Let's begin with a 65-residue minibinder and its target, TsaE, a tRNA threonylcarbamoyladenosine biosynthesis protein from the PVC group. Every structure and every effect on binding that we discuss comes from a computer model, with no measurement behind it.

Here is the target: MKTRIVRTGSPAETRQIARRLAQRLGAGAVVALYGPLGAGKTEFVRGAARGLDVREVVRSPGYTLINEYRGRVPVFHVDFYRIGSESEMATLGVEEYLECGGVLFIEWAERGEGILPESAIRIRFFPGEHENERVLEIEPDPWAEGE

And here is the starting design: MLSRRERKRRAERELEEARAVEKEARRRYKEALQRGADKEEIKRAYALLKQAWKDLYGAIMRVLQ

Folding the sequences together gives this model.
């Protein structure tokens, strides 16, 4: 399985890449986001939501854990940061959202690795060499055969 | 001394190795969670995964230089 490394120099560039990736997503897609606080994960979701025709303001889920938006398909935005265990995930019904047919974006995905499908698109966020630069490793590469 | 071309090929091989290690560590961590392994096994698997991410980051940065 191939990966792609993408550098972005600003939040706007992160949103642009996310929008382009999201335009290739179909119903049932799961996008798992890994990286520390401030790494660009929520900014990525904002751009991706635009690529799915979401017109609402996208915010981090916070204490609600799951936000739902309406795009060309349902869009779910989940943050596993505050979930303490796999059993808490089952109680919240997160696995049912994985089966709903919309698109699911998961921040802090490592906390829920046990429930992620093998088909999930995994994106790891790293700092770049310059202050506003981010490095994203995307697995699998959504553009492996060209765009 | 290694040439620029040789350094790049070495960095790319190291990156592929780091990816393979991360993929295996992630697989083991996922299986431990799914199996309901005890806390200590899960902690060890996660620690290995975190180390794999550190190594992956270093390998990525060397390729990009």
């Amino acid at each position: 399985m191939k990966t792609r490394i993408v550098r972005t120099g600003s939040p706007a560039e992160t949103r642009q890449i996310a929008r382009r990736l999201a335009q290739r997503l179909g119903a049932g897609a799961v996008v798992a986001l890994y990286g520390p606080l401030g790494a660009g994960k929520t900014e990525f979701v904002r751009g991706a939501a635009r690529g799915l025709d979401v017109r609402e303001v996208v915010r981090s889920p916070g204490y609600t854990l799951i936000n739902e938006y309406r795009g060309r398909v349902p869009v779910f935005h989940v943050d596993f940061y505050r979930i303490g265990s796999e059993s808490e995930m089952a109680t919240l019904g997160v696995e049912e959202y994985l089966e709903c047919g919309g698109v699911l974006f998961i921040e802090w995905a490592e906390r829920g690795e046990g429930i992620l499908p093998e088909s999930a698109i995994r994106i790891r966020f790293f700092p770049g060499e310059h202050e506003n630069e981010r490095v994203l490793e995307i697995e699998p590469d959504p553009w492996a055969e060209g765009e | 001394m290694l040439s620029r071309r040789e350094r790049k090929r070495r960095a790319e091989r190291e990156l592929e190795e780091a990816r393979a290690v991360e993929k295996e560590a992630r697989r083991r961590y996922k299986e431990a969670l799914q199996r309901g392994a005890d806390k200590e096994e899960i902690k060890r698997a996660y620690a290995l995964l975190k180390q794999a991410w550190k190594d992956l980051y270093g390998a990525i940065m060397r390729v990009l230089q």

The binder lays two helices against TsaE. On the first, Arg19, Glu22 and Arg26 form salt bridges with the target's Glu137, Arg124 and Glu139, respectively, while Tyr29, Lys30, Leu33 and Gln34 meet the helical stretch from target Glu110 to Gly114. On the second, Tyr46 and Trp53 lie against target Glu110, and Leu56, Tyr57, Ile60 and Leu64 cover a strand surface that includes target Ile5, Phe126 and Val135.

We compare each mutant with the best design so far, which we call the baseline. The changes are always in the binder.

## Mutant 1: Leu33Gln

Leu33, on the first helix, rests against the target's Glu113 and Gly114. In the Leu33Gln variant, the predicted interaction is greatly strengthened, and this becomes our baseline. The glutamine hydrogen-bonds to the backbone of target Arg111, Glu113 and Gly114. An amide can satisfy exposed backbone groups as leucine cannot, which probably explains the gain.

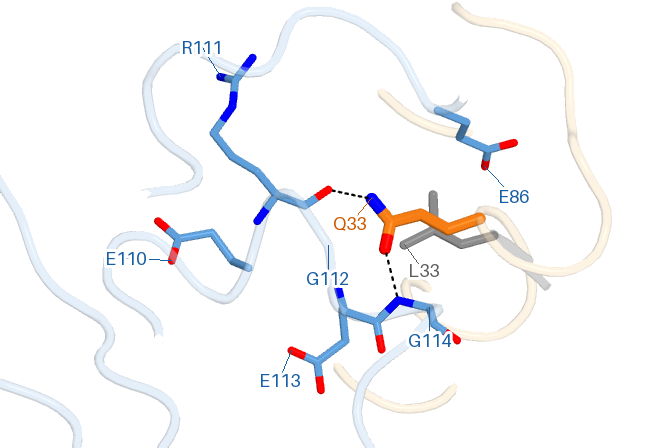
Leu33Gln near target Arg111, Glu113 and Gly114, with the old side chain gray, the new one orange and target residues blue. Here and below, any dashes link polar atoms that lie close in one sampled model; the text goes by what most predictions agree on, which may be fewer bonds.

## Mutant 2: Trp53Phe

Trp53, on the second helix, touches target Tyr34, Glu110 and Arg124. Following Trp53Phe, the target is expected to be bound far less well, so tryptophan stays. The model cannot place this mutant with confidence. Perhaps a single ring is too small to span those neighbors.

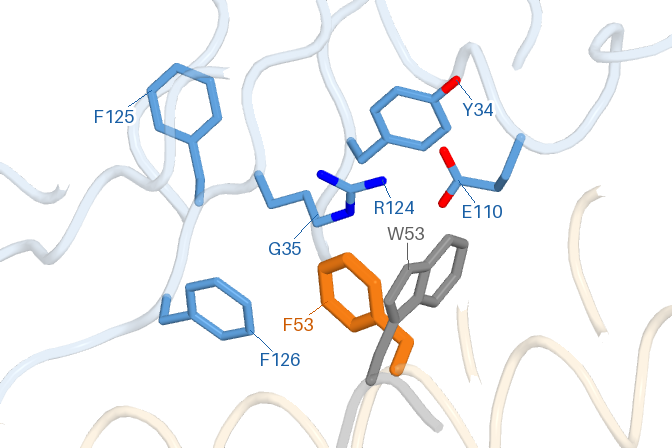
Trp53Phe with target Tyr34, Glu110 and Arg124.

## Mutant 3: Tyr46Phe

Tyr46 leans on target Glu110 from the second helix. With Tyr46Phe, predicted affinity falls sharply, and we keep tyrosine. No reliable pose emerges. Only the hydroxyl is gone, so it may matter beside the carboxylate, although this baseline shows no hydrogen bond between them.

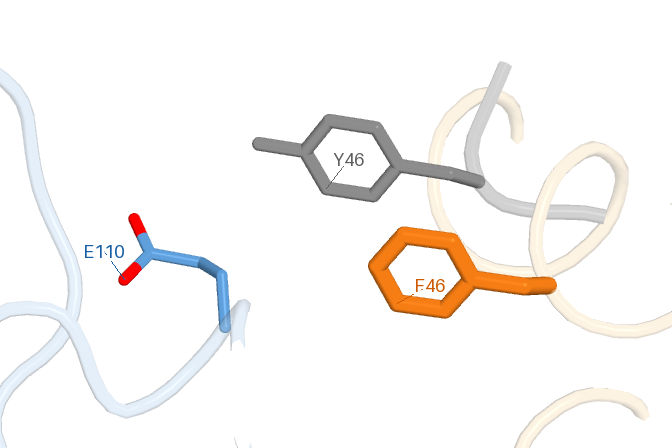
Tyr46Phe beside target Glu110.

## Mutant 4: Gln33Asn and Leu56Glu

Gln33 bonds to the target backbone around Glu113, and Leu56 sits against target Phe126 and Glu137. In the variant with Gln33Asn and Leu56Glu, the modelled interaction is much weaker, and neither change is kept. Its placement is uncertain. The shorter amide may fall short of the backbone, or the glutamate may repel Glu137; we cannot separate the two.

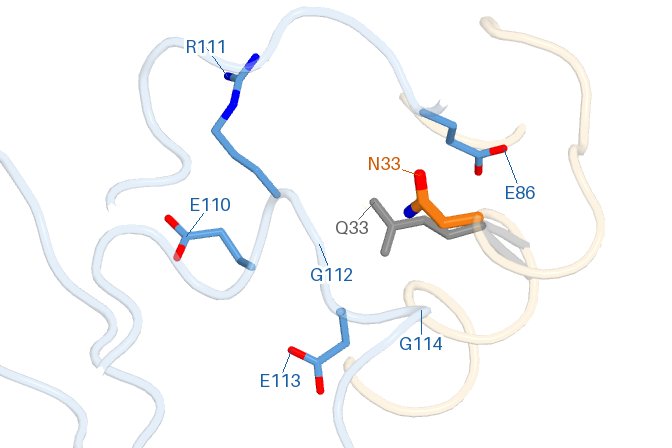
Gln33Asn, laid onto the earlier design's pose, near target Arg111, Glu113 and Gly114.

## Mutant 5: Ile42Lys

Ile42, early in the second helix, has no consistent contact with the target. Following Ile42Lys, predicted binding is far worse, and the baseline stands. There is no trustworthy pose, and the contacts offer no explanation.

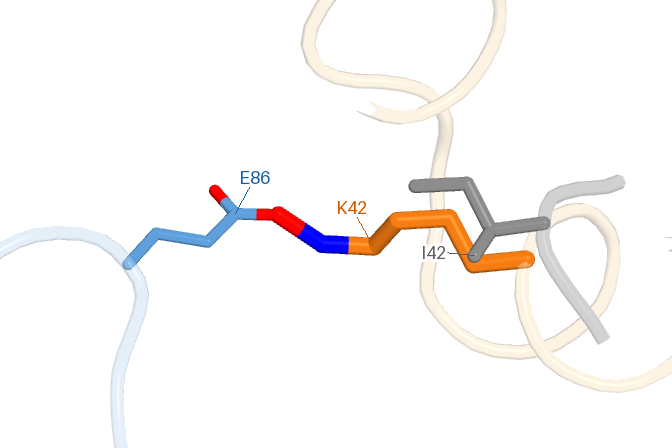
Ile42Lys with target Glu86.

## Mutant 6: Tyr29Phe and Tyr57His

Tyr29 lies against target Glu110 and Glu113, hydrogen-bonding to the backbone of Glu110. Tyr57 contacts target Phe126 and Pro127 and bonds to the proline's backbone. With Tyr29Phe and Tyr57His together, affinity is predicted to rise, and both enter the baseline.

Phe29 keeps the packing without the hydrogen bond, while His57 keeps tyrosine's contacts. Elsewhere, binder Tyr46 now hydrogen-bonds to target Glu110, and binder Met61 touches target Gly128. The helices may be settling a little better, but we cannot credit either change alone.

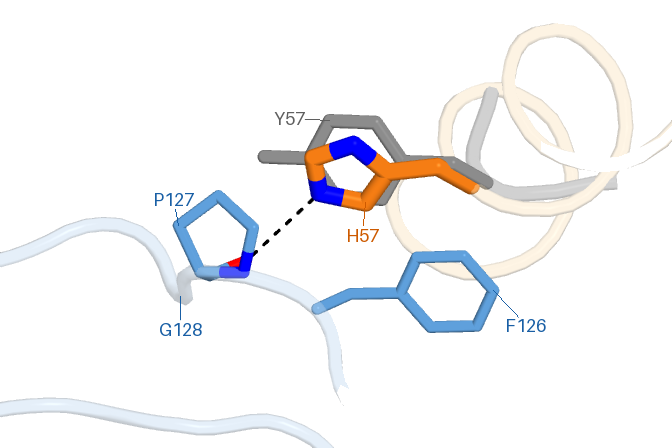
Tyr57His with target Phe126, Pro127 and Gly128.

## Mutant 7: Arg19Lys

Arg19, on the first helix, touches target Thr3 and forms a salt bridge with Glu137. In the Arg19Lys variant, the computed interaction is greatly weakened, so arginine remains. The model finds no convincing pose. Since the charge is preserved, arginine's reach and broad guanidinium group are probably what count.

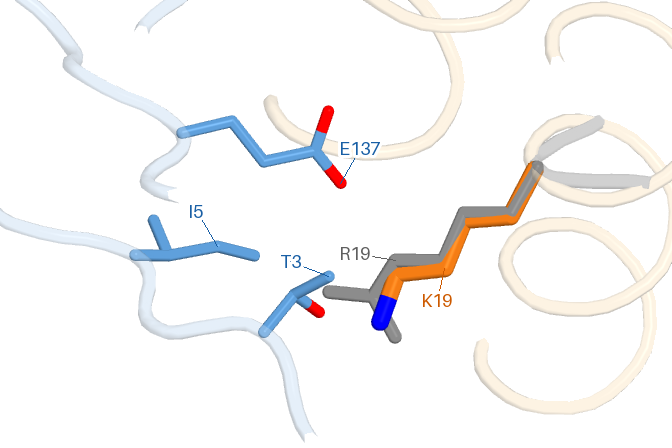
Arg19Lys, laid onto the earlier design's pose, with target Thr3, Ile5 and Glu137.

## Mutant 8: Trp53Glu and Leu56Tyr

Trp53 covers target Tyr34 and Glu110, and Leu56, a helical turn along, meets target Phe126 and Glu137. Following Trp53Glu and Leu56Tyr, the target is expected to be held much more weakly, and we discard both. The pose is unresolved. An acid replacing the large ring beside Glu110 could be responsible, as could crowding by the tyrosine.

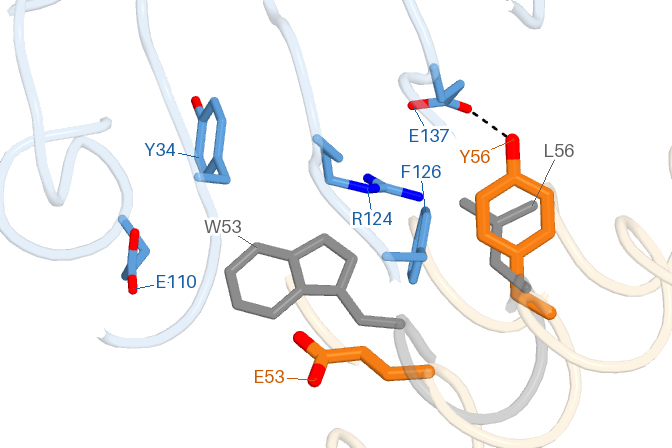
Trp53Glu and Leu56Tyr with target Tyr34, Glu110, Phe126 and Glu137.

## Mutant 9: Gln33Tyr and Leu49His

Gln33 bonds to the backbone of target Arg111, Glu113 and Gly114, while Leu49, on the second helix, only grazes target Glu110. With Gln33Tyr and Leu49His, predicted affinity drops steeply, leaving the baseline unchanged. The mutant has no dependable placement. Losing the amide is a plausible cause, but the histidine may share the blame.

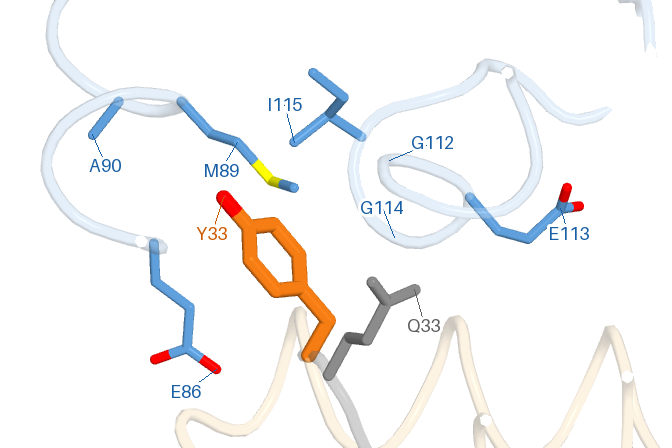
Gln33Tyr near target Glu113, Gly114 and Ile115.

## Mutant 10: Ile60Leu

Ile60, on the second helix, nestles among target Ile5, Phe126 and Glu137. In the Ile60Leu variant, the predicted interaction is much weaker, and isoleucine stays. Leucine still touches Ile5 and Phe126 but loses Glu137. These side chains are isomers, so the position of the branch seems to determine the fit.

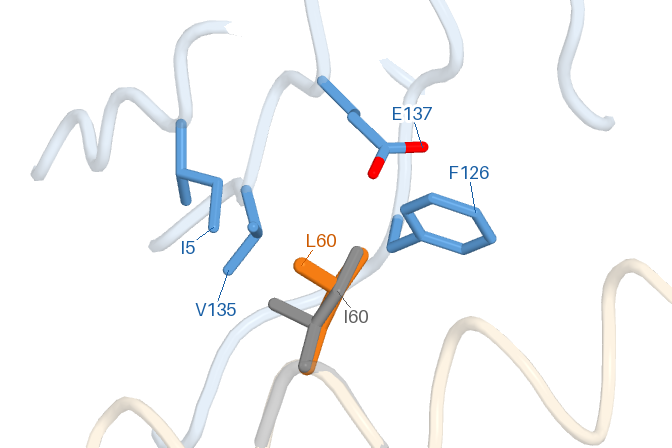
Ile60Leu with target Ile5, Phe126, Val135 and Glu137.

## Mutant 11: Phe29Met and Leu64Asn

Phe29 rests on target Glu110 and Glu113, and Leu64, near the binder's C-terminus, covers target Ile5, Arg7 and Val135. Following Phe29Met and Leu64Asn, modelled binding is far poorer, so neither goes forward. Met29 only brushes its glutamates, and Asn64 keeps just a faint contact with Arg7. Packing thins at both sites, and either could account for the loss.

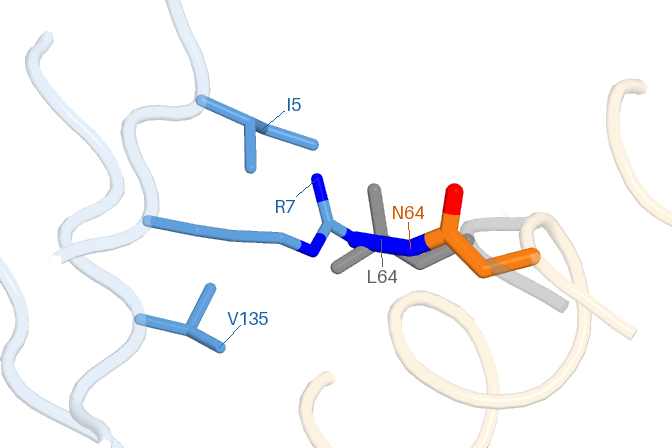
Leu64Asn with target Ile5, Arg7 and Val135.

## Mutant 12: Arg19Trp and Leu49Met

Arg19 pairs with target Glu137 and touches Thr3, while Leu49 lies just within reach of target Glu110. With Arg19Trp and Leu49Met, affinity is expected to fall a long way, and the baseline holds. No clear pose is found. Tryptophan cannot make the salt bridge, which fits the sensitivity we saw with lysine, though the methionine's effect is not isolated.

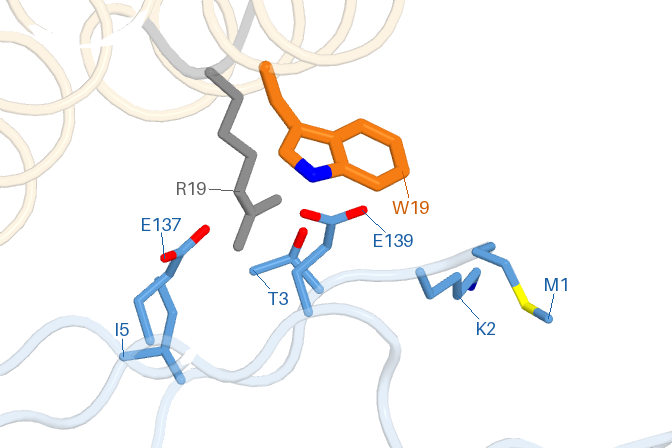
Arg19Trp with target Thr3, Ile5, Glu137 and Glu139.

## Mutant 13: Ile42Lys

We meet Ile42Lys again, now alongside Phe29 and His57, and Ile42 still has no lasting target contact. In this variant, the predicted interaction is strengthened, and lysine joins the baseline.

Lys42 makes only a glancing contact with target Gly84, in a loop, which hardly explains the gain. The same change fared far worse in mutant 5, so its effect may depend on the rest of the binder or reflect variability in the prediction.

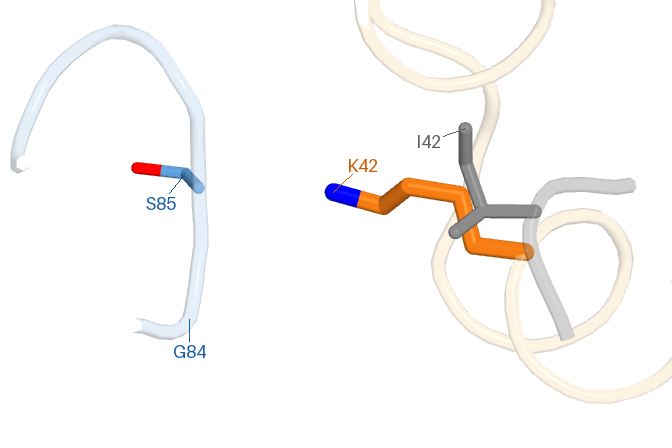
Ile42Lys with target Gly84 and Ser85.

## Mutant 14: Leu56Val

Leu56 lies against target Phe126 and Glu137. Following Leu56Val, the target is predicted to be bound far less well, and we keep leucine. Valine reaches only Phe126. On the other helix, binder Glu22 and Arg26 also lose their packing with target Arg124 and Tyr34, respectively. The shorter, beta-branched side chain may disturb how both helices sit.

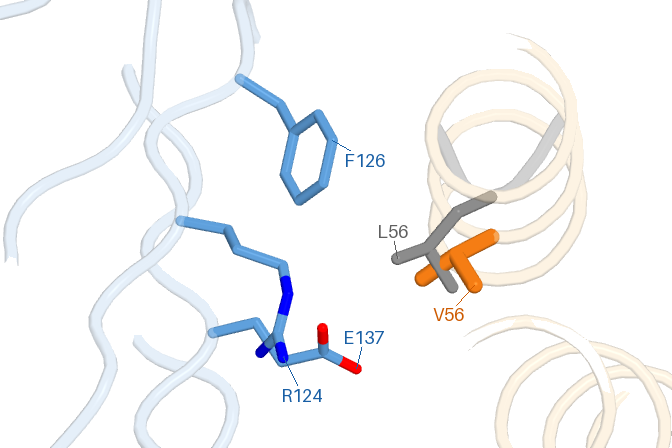
Leu56Val with target Arg124, Phe126 and Glu137.

## Mutant 15: Arg26Asn

Arg26, on the first helix, has mixed surroundings. It packs against the target around Tyr34 and forms salt bridges with Glu113 and Glu139, but it also lies close to the positive Arg122 and Arg124. With Arg26Asn, computed affinity drops sharply, and the change is rejected. The model cannot settle on a pose. Asparagine is probably too short and polar to supply the packing.

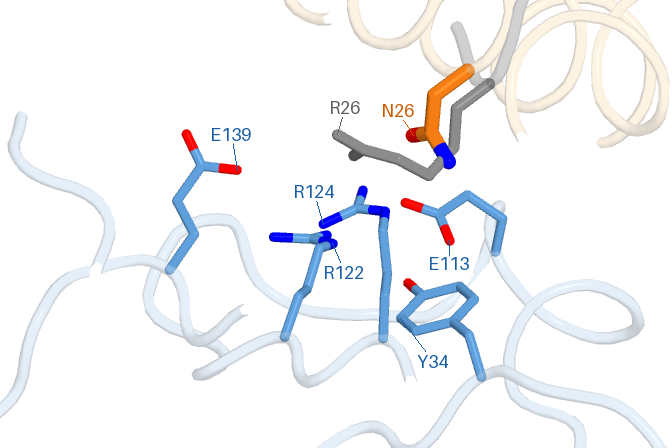
Arg26Asn with target Tyr34, Glu113, Arg122, Arg124 and Glu139.

## Mutant 16: Leu56Asn

Back on the second helix, Leu56 contacts target Phe126 and Glu137. In the Leu56Asn variant, the modelled interaction is greatly weakened, so leucine remains. No credible pose appears. Asparagine is branched much like leucine, which suggests that Phe126 needs a nonpolar partner as well as a suitable shape.

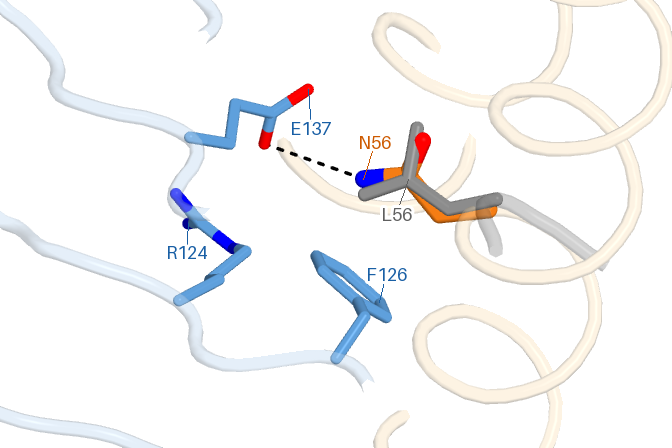
Leu56Asn with target Arg124, Phe126 and Glu137.

## Mutant 17: Arg26Lys

Arg26 touches target Tyr34 and bridges Glu113 and Glu139, with Arg122 and Arg124 nearby. Following Arg26Lys, predicted binding is far worse, and the baseline is unchanged.

Lysine keeps Tyr34 and the Glu113 salt bridge, while binder Lys23 takes over target Glu139. Binder Arg19 gains a hydrogen bond to target Thr3, and binder Leu56 loses target Glu137. Lysine may suffer the same repulsion from the target's arginines with fewer interactions to offset it.

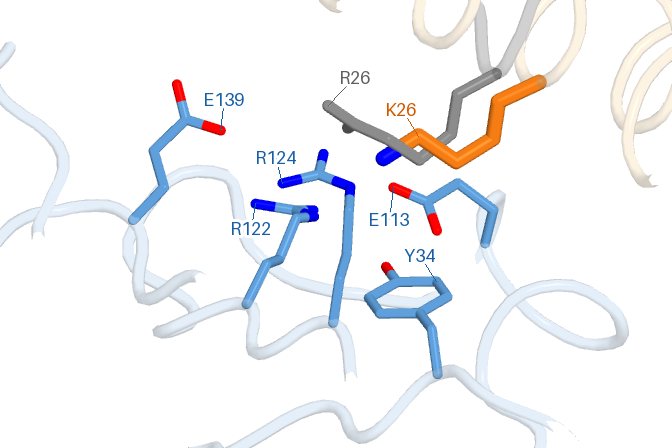
Arg26Lys with target Tyr34, Glu113, Arg122, Arg124 and Glu139.

## Mutant 18: Arg26Met

Once more we start from Arg26, lying against target Tyr34 amid both acidic and basic neighbors. With Arg26Met, affinity is predicted to increase, and methionine enters the baseline.

Met26 packs against target Tyr34, Glu110 and Glu113. Binder Lys23 pairs with target Glu139, though it comes near Arg124. The gain survives Gln33 losing its bond to target Arg111 and Leu56 losing target Glu137. A long, neutral side chain seems to supply the packing that asparagine lacks while avoiding the repulsion that arginine and lysine face.

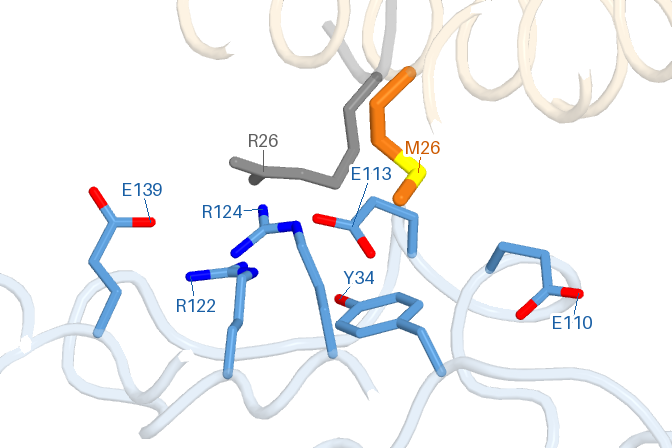
Arg26Met with target Tyr34, Glu110, Glu113, Arg122 and Arg124.

## Mutant 19: Leu56Ala

In this baseline, Leu56 touches only target Phe126. In the Leu56Ala variant, the predicted interaction is much weaker, and leucine stays. The binder can no longer be placed reliably. A methyl group probably leaves too much of Phe126 uncovered.

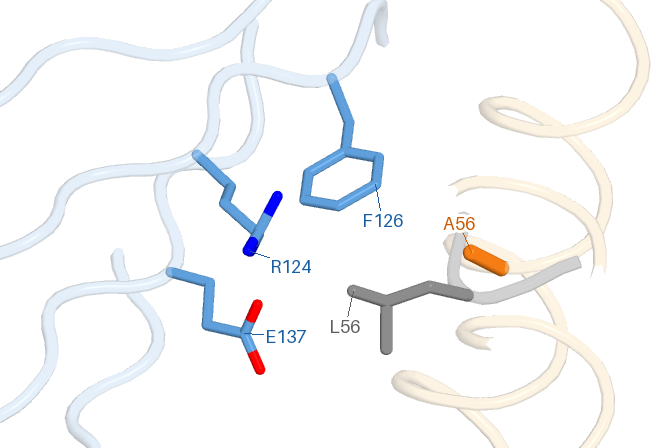
Leu56Ala with target Arg124, Phe126 and Glu137.

## What this target wants

The best design overall is mutant 18, carrying Arg26Met, Tyr29Phe, Leu33Gln, Ile42Lys and Tyr57His. It is predicted to bind far better than the starting design, and its interface is modelled with confidence.

Its sequence is: MLSRRERKRRAERELEEARAVEKEAMRRFKEAQQRGADKEEKKRAYALLKQAWKDLHGAIMRVLQ

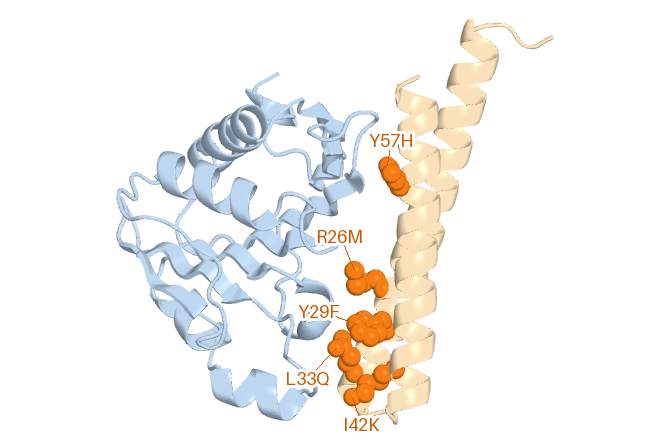
The whole final complex, with the target pale blue, the binder pale orange and side chains that differ from the start as orange spheres.

On the second helix, the predictions favor closely fitted nonpolar side chains: Trp53 against target Tyr34 and Glu110, Leu56 against Phe126, and Ile60 between Ile5 and Phe126. Leu64 extends this packing to target Val135, though it was changed only as part of a pair. Tyr46 is favored with its hydroxyl, which in the final model bonds to target Glu110.

On the first helix, they favor arginine at 19 for target Glu137, a long, neutral methionine at 26, and glutamine at 33. That glutamine ends up bonding to the backbone of target Glu110, so its reach toward backbone may matter more than any one partner. Binder Glu22 and Lys23 add salt bridges to target Arg124 and Glu139.

Phe29 and His57 are supported only together. Lys42 bonds to the backbone of target Gly84 in the final model, but its evidence is mixed.

The predictions argue against shrinking the ring at 53, putting small or polar residues at 56, and placing a short amide or a lysine at 26. They also warn against trusting a conservative swap here, since Arg19Lys, Tyr46Phe and Ile60Leu each carry a large predicted cost.